Mutating a minibinder against 2-hydroxychromene-2-carboxylate isomerase

The surface covered on this Hyphomicrobiales enzyme, 2-hydroxychromene-2-carboxylate isomerase, was a patchwork of loops and helices, with aromatic rings and prolines set among charged side chains. A 65-residue minibinder met it mainly through its second helix and a long C-terminal loop. All structures and binding effects described here were computed, and none was measured.

Target sequence: MTARIETYYDFRSPYAYFADYRVRKGNLGFADDVEWVGRPIFIDVILNLQNGRDPWAPYVDTLIPPKRAYLMADIRRMAEFYGAPCRPSWKCPARPNQVPALCVASLLSGPTEKIFRSAIFDGLWHEQKDISHPAVLRELLSRAGGDPALLEQAGDPSVHDALTQQTVQAYQSGVFGTPTFVWNGEIFFGADRLDVLAWKINRAARQPA

Starting binder: LEGMTRKEAKAYYRSKARELEAAGPEEINKKRSLFNLLQDINAEIQKKRTPDDDDDDPEFNTIYI

The two are predicted to dock like this:
């Protein structure tokens, strides 16, 4: 059986971008092909819920200054270590509104979703595109082979509400950040857990129940 | 939002954040609209950043892990 890995992501997370980049590059140690299933979520909602706040509140991190400085430096060095194109020091985009892109992604599945997700991550973190702009979304959706009607559909409030509900359900299932990988109900958090995930899946395949 | 200084946009952000926090639990459409607007305002604040701005204020530069 092909292992099925759910990937919970928000485009605003730099580590989610690194994870997407690593998966595309391969060489993660998976012995067999795996099925990657994308699950877009609102990271703001996840973080607010875990802090016991209104899910819609503006999220502000509670990092003490040394930890904040460490993470800012870590984002830069992990991009270099993975070889991921990233420009956080110059024009790391000031976080264009990613909600429209997440809503479009939530209407996609399979290879189309995977190509679109990667194109948005690259647009945001490497190519300095305004992923909130309808013309950018249309271009990237077209490149993925997606139905252009989905762009208008993604603007419907019901799509936003469904994505919100999916985000709450992810939180209730134990998702506390992005990127999060789920395989057989087991959670692996972070781009730096992909090698461990591959090791675990390979080990299970050698020891079938 | 267009034509605001960065300082004015930050004040606008804070005003809308307070409006969202004051909204009742049943005001889902209002909360959704404010959530989206706050993302747009933050994006504009960051677009107006200059090399002289080394503002690491977490309110506008939250790290998402």
């Amino acid at each position: 059986m092909t292992a099925r890995i759910e990937t919970y992501y928000d485009f605003r997370s730099p580590y989610a971008y690194f994870a997407d980049y690593r998966v595309r590059k391969g060489n993660l140690g998976f012995a067999d092909d795996v099925e990657w299933v994308g699950r877009p979520i609102f990271i703001d909602v996840i973080l607010n819920l875990q802090n016991g706040r209104d899910p819609w509140a503006p999220y502000v991190d509670t990092l003490i200054p040394p930890k904040r400085a460490y993470l800012m430096a870590d984002i830069r060095r992990m991009a270099e270590f993975y070889g991921a194109p990233c420009r956080p020091s110059w024009k790391c985009p000031a976080r264009p509104n990613q909600v429209p892109a997440l809503c479009v992604a939530s209407l996609l599945s399979g290879p189309t979703e995977k190509i679109f997700r990667s194109a948005i991550f690259d647009g945001l973190w490497h190519e300095q595109k305004d992923i909130s702009h309808p013309a950018v979304l249309r271009e990237l959706l077209s490149r993925a082979g997606g139905d252009p009607a989905l762009l208008e559909q993604a603007g419907d409030p019901s799509v936003h509400d469904a994505l919100t509900q999916q985000t709450v359900q992810a939180y209730q299932s134990g998702v506390f950040g992005t990127p999060t990988f789920v395989w057989n109900g087991e959670i692996f958090f972070g781009a730096d857990r992909l090698d461990v995930l591959a090791w675990k899946i390979n080990r299970a395949a050698r020891q079938p129940a | 939002l267009e034509g605001m200084t960065r300082k004015e946009a930050k004040a606008y952000y804070r005003s809308k954040a307070r409006e969202l926090e004051a909204a009742g639990p049943e005001e889902i459409n209002k909360k959704r609209s404010l959530f989206n607007l706050l993302q747009d305002i933050n994006a504009e604040i960051q677009k107006k950043r200059t090399p002289d701005d080394d503002d690491d204020d977490p309110e506008f530069n939250t790290i998402y892990i």

Each mutant was made from the best binder at that point, called the parent.

1. K31->M was predicted to be severely damaging. On the binder's second helix, K31 had formed a salt bridge with target D54 while lying against target W56. Methionine kept a long aliphatic chain, yet the mutant could not be placed reliably, which suggested that the charge mattered.

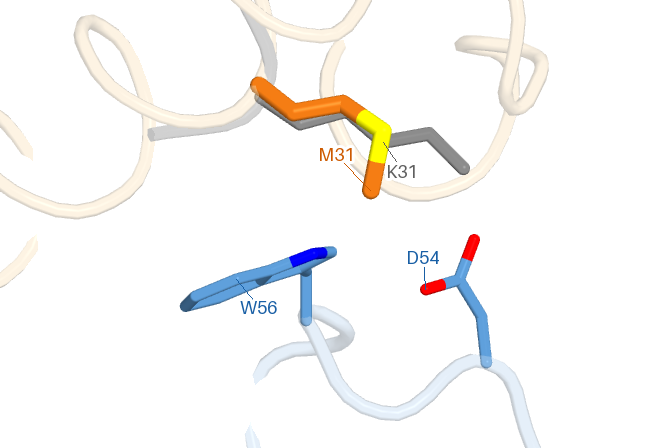
K31->M laid onto the parent's pose, with the old side chain gray, the new one orange, and target D54 and W56 blue. Only one of the repeated predictions is pictured each time, with dashes for its possible hydrogen bonds; the description keeps to bonds found in a majority of the models.

2. Q46->N was predicted to be advantageous and was carried forward. Late in the second helix, glutamine had rested on target A94, whereas the shorter asparagine only grazed target P93 and R95. The benefit may have come from resettling elsewhere: binder L20 left target W56 to join binder A17 on target P58, while binder I28 took up contact with the tryptophan.

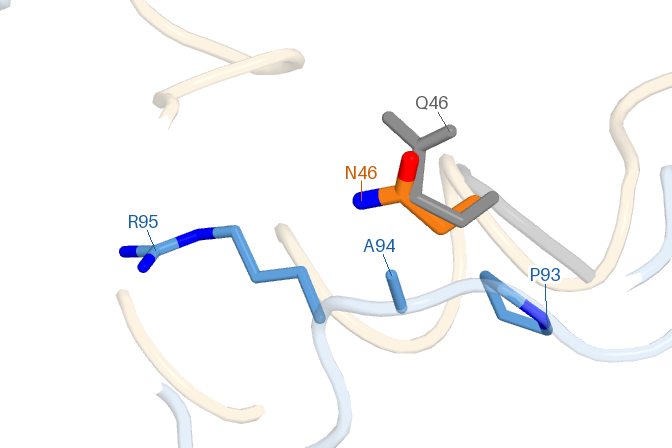
Q46->N beside target P93, A94 and R95.

3. R32->K was predicted to be highly damaging. This second-helix arginine had lain against target W56, P157 and H160 while pairing with target D161. Lysine preserved the charge but gave no dependable complex, so the reach and flat guanidinium group of arginine were probably needed.

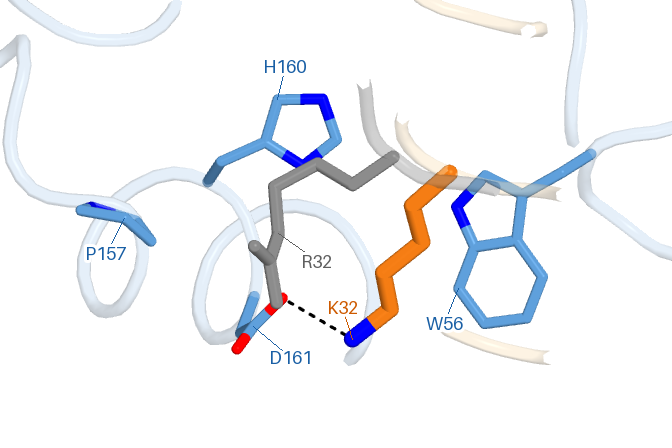
R32->K with target W56, P157, H160 and D161.

4. I28->T + Q39->H, both in the second helix, was predicted to be advantageous and became the parent. Threonine stayed on target W56. Histidine kept glutamine's hydrogen bond to target D44 and contact with target N97, gave up a bond to target R95, and reached target V99. In the binder's loop, N61 now bonded to that arginine. The ring may have filled the site better, but neither mutation was tested alone.

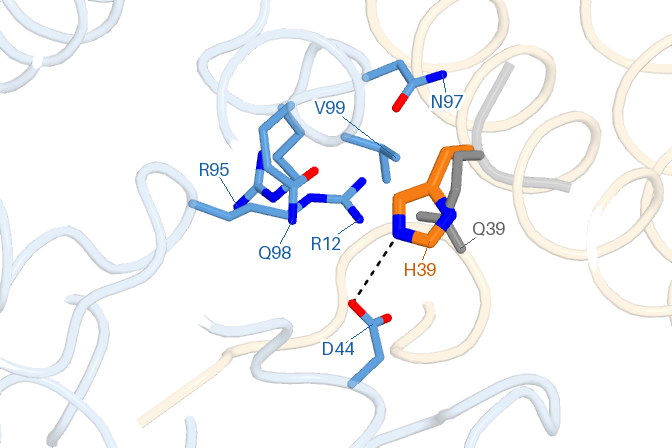
Q39->H among target D44, R95, N97 and V99.

5. For T50->Y, early in the binder's loop, the predicted effect was severely damaging. Threonine had only brushed target W90, and with tyrosine no convincing arrangement emerged. So slight a contact did not explain the size of the loss.

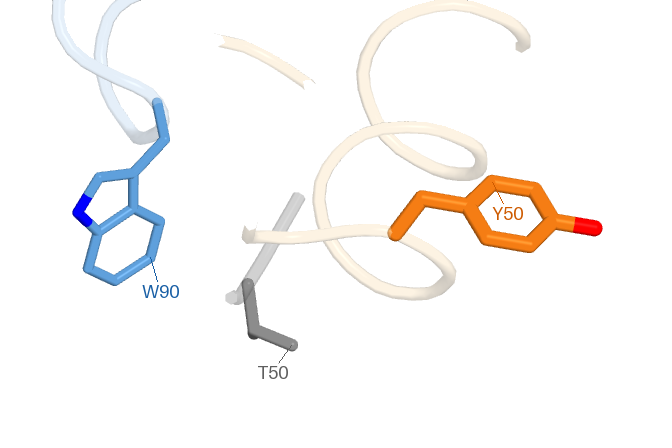
T50->Y overlaid on the parent's pose near target W90.

6. F35->W + T62->P was predicted to be tolerated, with essentially no change, and the parent stayed. Binder F35 had sat against target D44, W56 and H160, and tryptophan added target F42, V45 and V99. In the loop, proline kept threonine's contact with target Y59 but lost target V60 and D61. A gain and a loss may have cancelled, or both mutations may have been neutral.

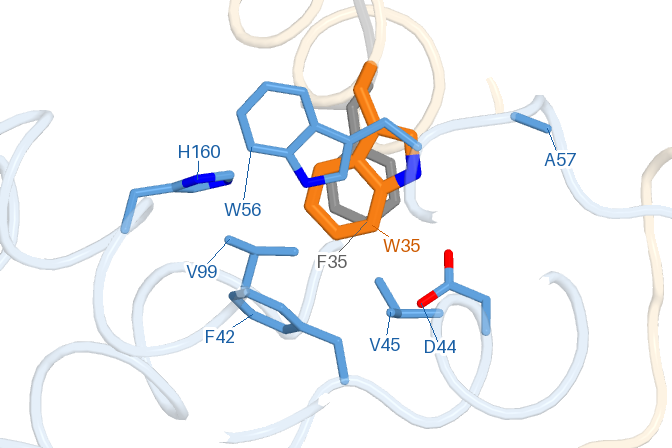
F35->W among target F42, D44, V45, W56, V99 and H160.

7. N46->F + P51->E was predicted to be damaging. Phenylalanine lay on target R95 as asparagine had, and glutamate kept proline's contact with target W90 while adding a salt bridge to target K91. However, binder N61 lost its hydrogen bonds to target R68 and R95, a disturbance of the loop that may have outweighed the new pairing.

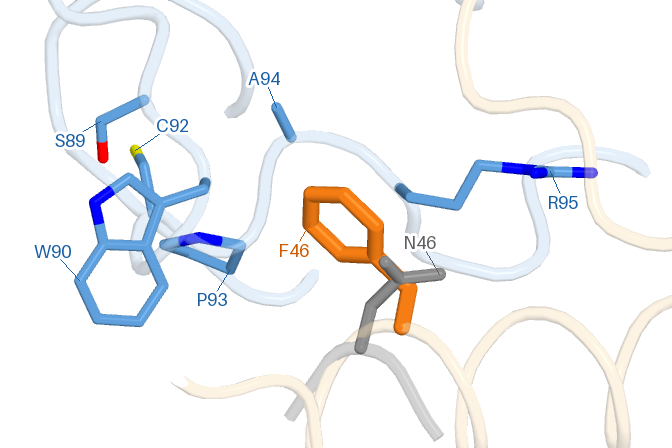
N46->F near target W90, P93, A94 and R95.

8. The loop pair P51->V + N61->D was also predicted to be damaging. Valine still touched target W90, while aspartate kept the backbone hydrogen bond to target R68 but lost the bond to target R95, despite its complementary charge. Binder I63 also lost its backbone bond to target D61, hinting at a less secure loop.

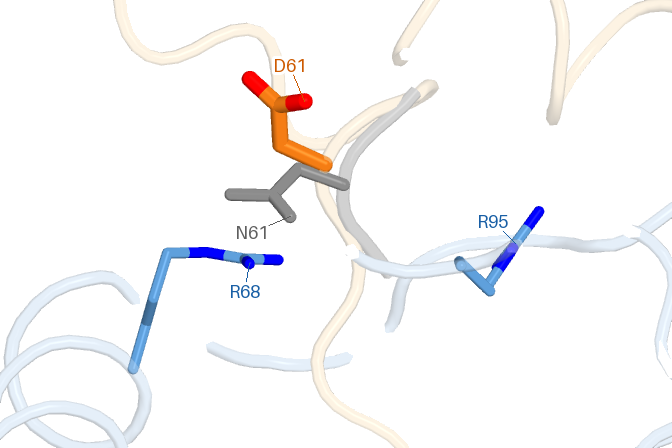
N61->D with target R68 and R95.

9. L38->E, midway along the second helix, was predicted to be strongly damaging. Glutamate kept leucine's contact with target P58 and gained a salt bridge to target R95, but binder N61 lost its bond to that arginine and binder I63 its bond to target D61. The carboxylate may have competed with the loop, or been costly to bury beside a proline.

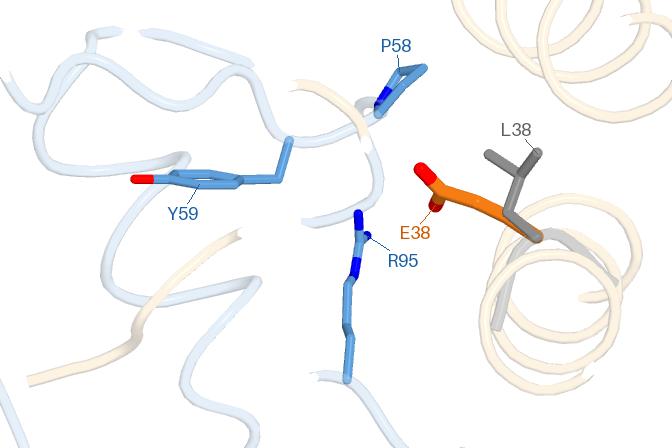
L38->E beside target P58, Y59 and R95.

10. Together, N36->Q + P58->H were predicted to be very damaging. On the second helix, the longer amide touched target H160 but no longer hydrogen-bonded to it. In the loop, histidine rested on target R68 as proline had, while binder I63 lost its bond to target D61. Either mutation could have been responsible.

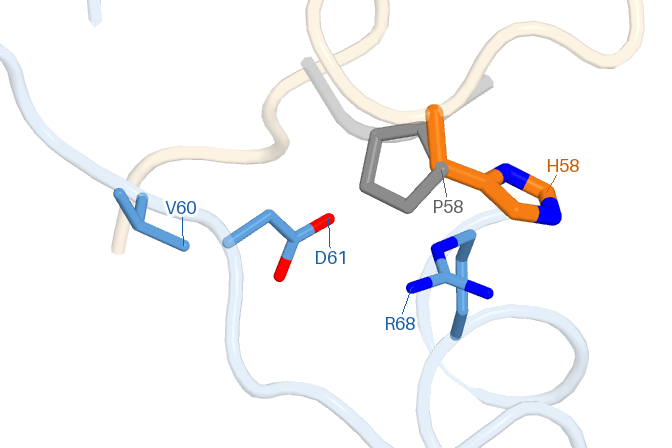
Binder P58->H with target V60, D61 and R68.

11. E21->Q + K31->Y was predicted to be severely damaging. Binder E21, on the first helix, had paired with target R53, and binder K31 with target D54. Both charges were removed and no trustworthy placement remained, consistent with a need for charge pairing here, although the loss of the lysine might have sufficed.

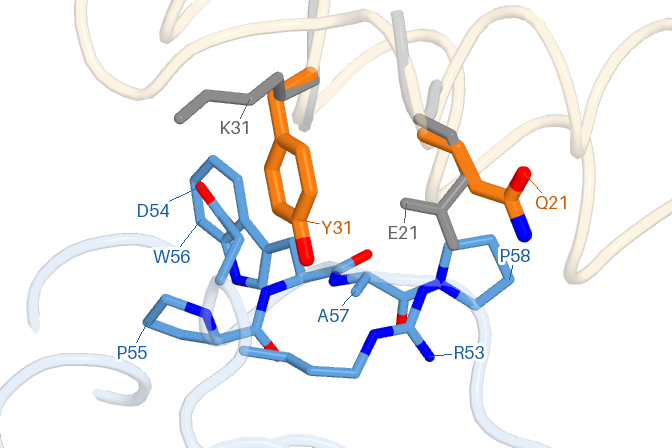
E21->Q + K31->Y superposed on the parent's pose, with target R53, D54, W56 and P58.

12. D55->E + P58->V, both in the binder's loop, was predicted to be advantageous and gave the next parent. Aspartate had made no lasting contact, and glutamate only skimmed target R76. Valine retained proline's contact with target R68 and added target V60, a natural hydrophobic partner. Binder N46 also gained hydrogen bonds to target K91 and R95, the former through its own backbone. The contributions of the two mutations could not be separated.

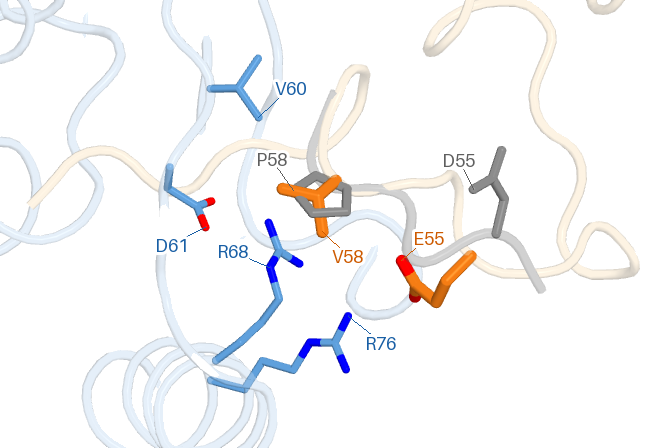
Binder D55->E + P58->V near target V60, D61, R68 and R76.

13. N46->V + V58->E was predicted to be highly damaging. Valine at binder position 46 still lay on target R95, but the hydrogen bonds to target K91 and R95 disappeared. Glutamate at binder position 58 hardly reached target V60 and R68, and sat near the like-charged target D61. Both changes plausibly contributed.

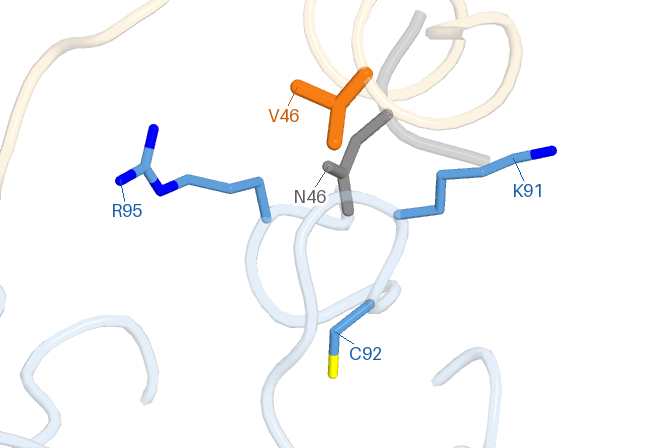
N46->V beside target K91, C92 and R95.

14. The prediction for A17->I + L38->R was severely damaging. Binder A17 and L38, one from each helix, had converged on target P58, and the mutant found no reliable position. Added bulk or charge probably suited this nonpolar contact poorly, in keeping with L38->E.

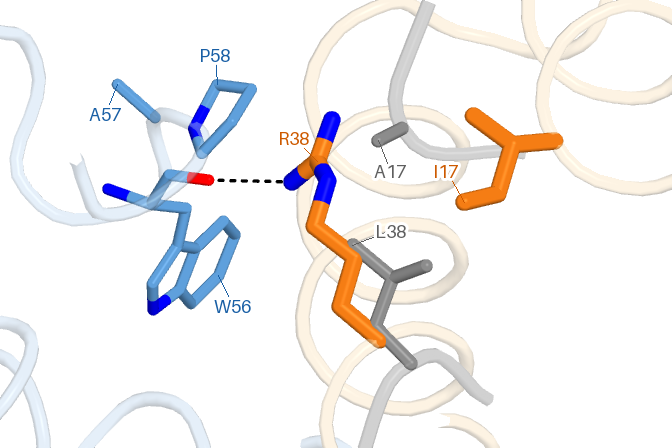
A17->I + L38->R laid onto the parent's pose, with target W56, A57 and P58.

15. N36->S + Y64->W was predicted to be strongly damaging. Serine lost the hydrogen bond to target H160, as glutamine had. Near the binder's C terminus, Y64 had nestled among target R12, I43, D44 and Y59, hydrogen-bonding to the aspartate, whereas tryptophan lay against target P14 instead. The larger ring may not have fitted, though its effect was not isolated.

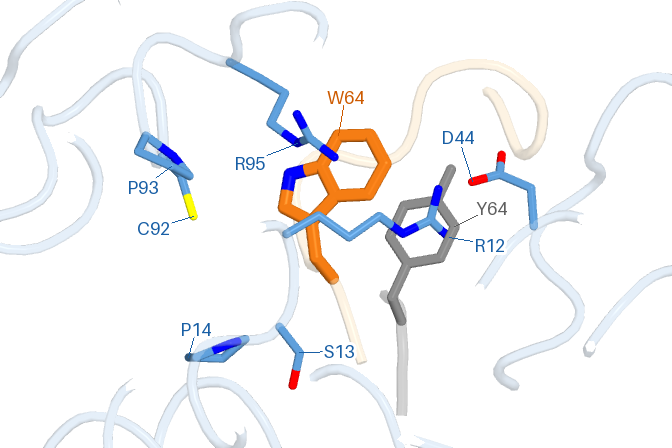
Y64->W near target R12, P14 and D44.

16. A43->I was predicted to be very damaging. This second-helix alanine had fitted against target P96 and N97. Isoleucine also reached target R95, while binder N46 lost its bonds to target K91 and R95. The branched side chain probably kept the helix from seating closely.

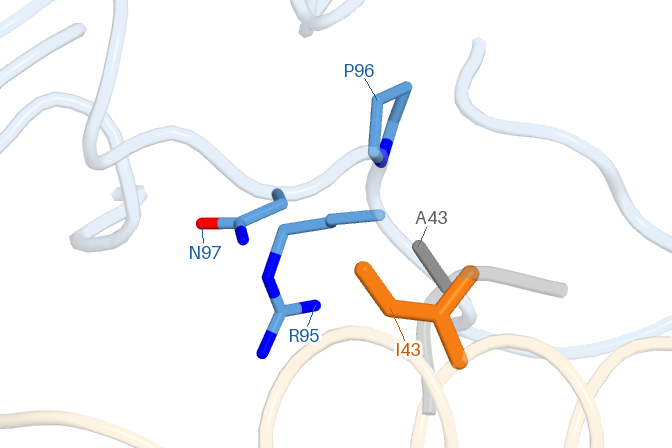
A43->I against target R95, P96 and N97.

17. K31->V + E55->Q was predicted to be severely damaging, leaving no well-defined complex. Binder E55 had only a glancing contact with target R76, so the likelier cause was removal of the lysine that bridged to target D54 and lay on target W56.

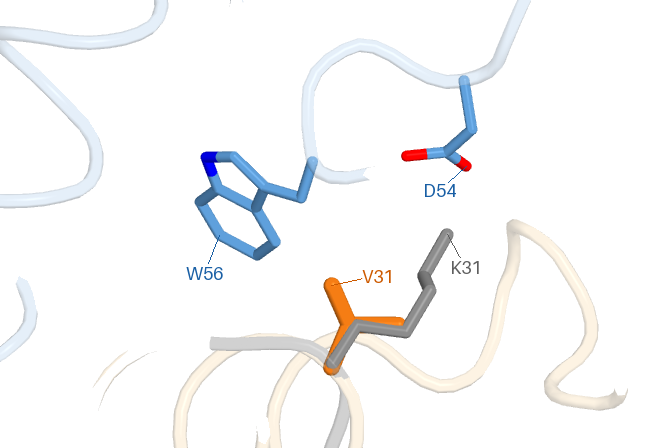
K31->V overlaid on the parent's pose beside target D54 and W56.

18. F35->L + Y64->F was predicted to be highly damaging, and the binder's position became uncertain. Leucine removed the ring that had met target D44, W56 and H160, and phenylalanine lacked the hydroxyl that presumably bonded to target D44. Either loss could have accounted for the result.

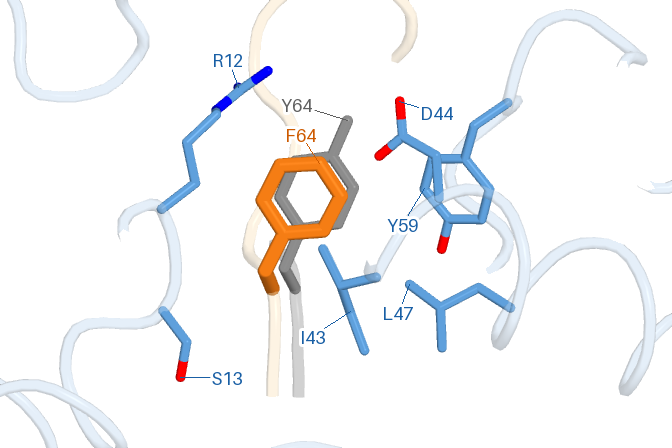
Y64->F among target R12, I43, D44 and Y59.

The best design was mutant 12, which carried I28->T + Q39->H + Q46->N + D55->E + P58->V and was predicted to be far better than the start, with a confidently modelled interface.

Final binder: LEGMTRKEAKAYYRSKARELEAAGPEETNKKRSLFNLLHDINAEINKKRTPDDDEDDVEFNTIYI

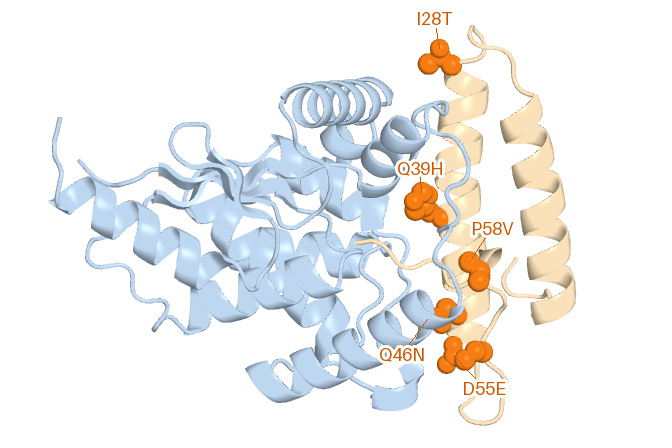
The final complex, with the target pale blue, the binder pale orange, and side chains that differ from the start as orange spheres.

Overall, the predictions favored a second helix anchored by particular basic residues: K31 against target D54 and W56, and R32 against target D161. Along that helix they favored nonpolar L38 on target P58 and a small A43 by target P96. With less certainty, because mutations mostly came in pairs, they favored an aromatic ring at binder position 35 and hydrogen bonds from binder N36, H39 and N46 to target H160, D44 and R95, respectively. In the loop, on similarly paired evidence, they favored binder V58 on target V60, binder N61 bonded to target R95, and binder Y64 bonded to target D44.

The changes to avoid, by these predictions, were removing the charge at binder position 31, substituting even lysine at 32, placing a charge at 38, and adding bulk at 43 or 50. New salt bridges brought no predicted benefit when they came with the loss of the loop's hydrogen bonds.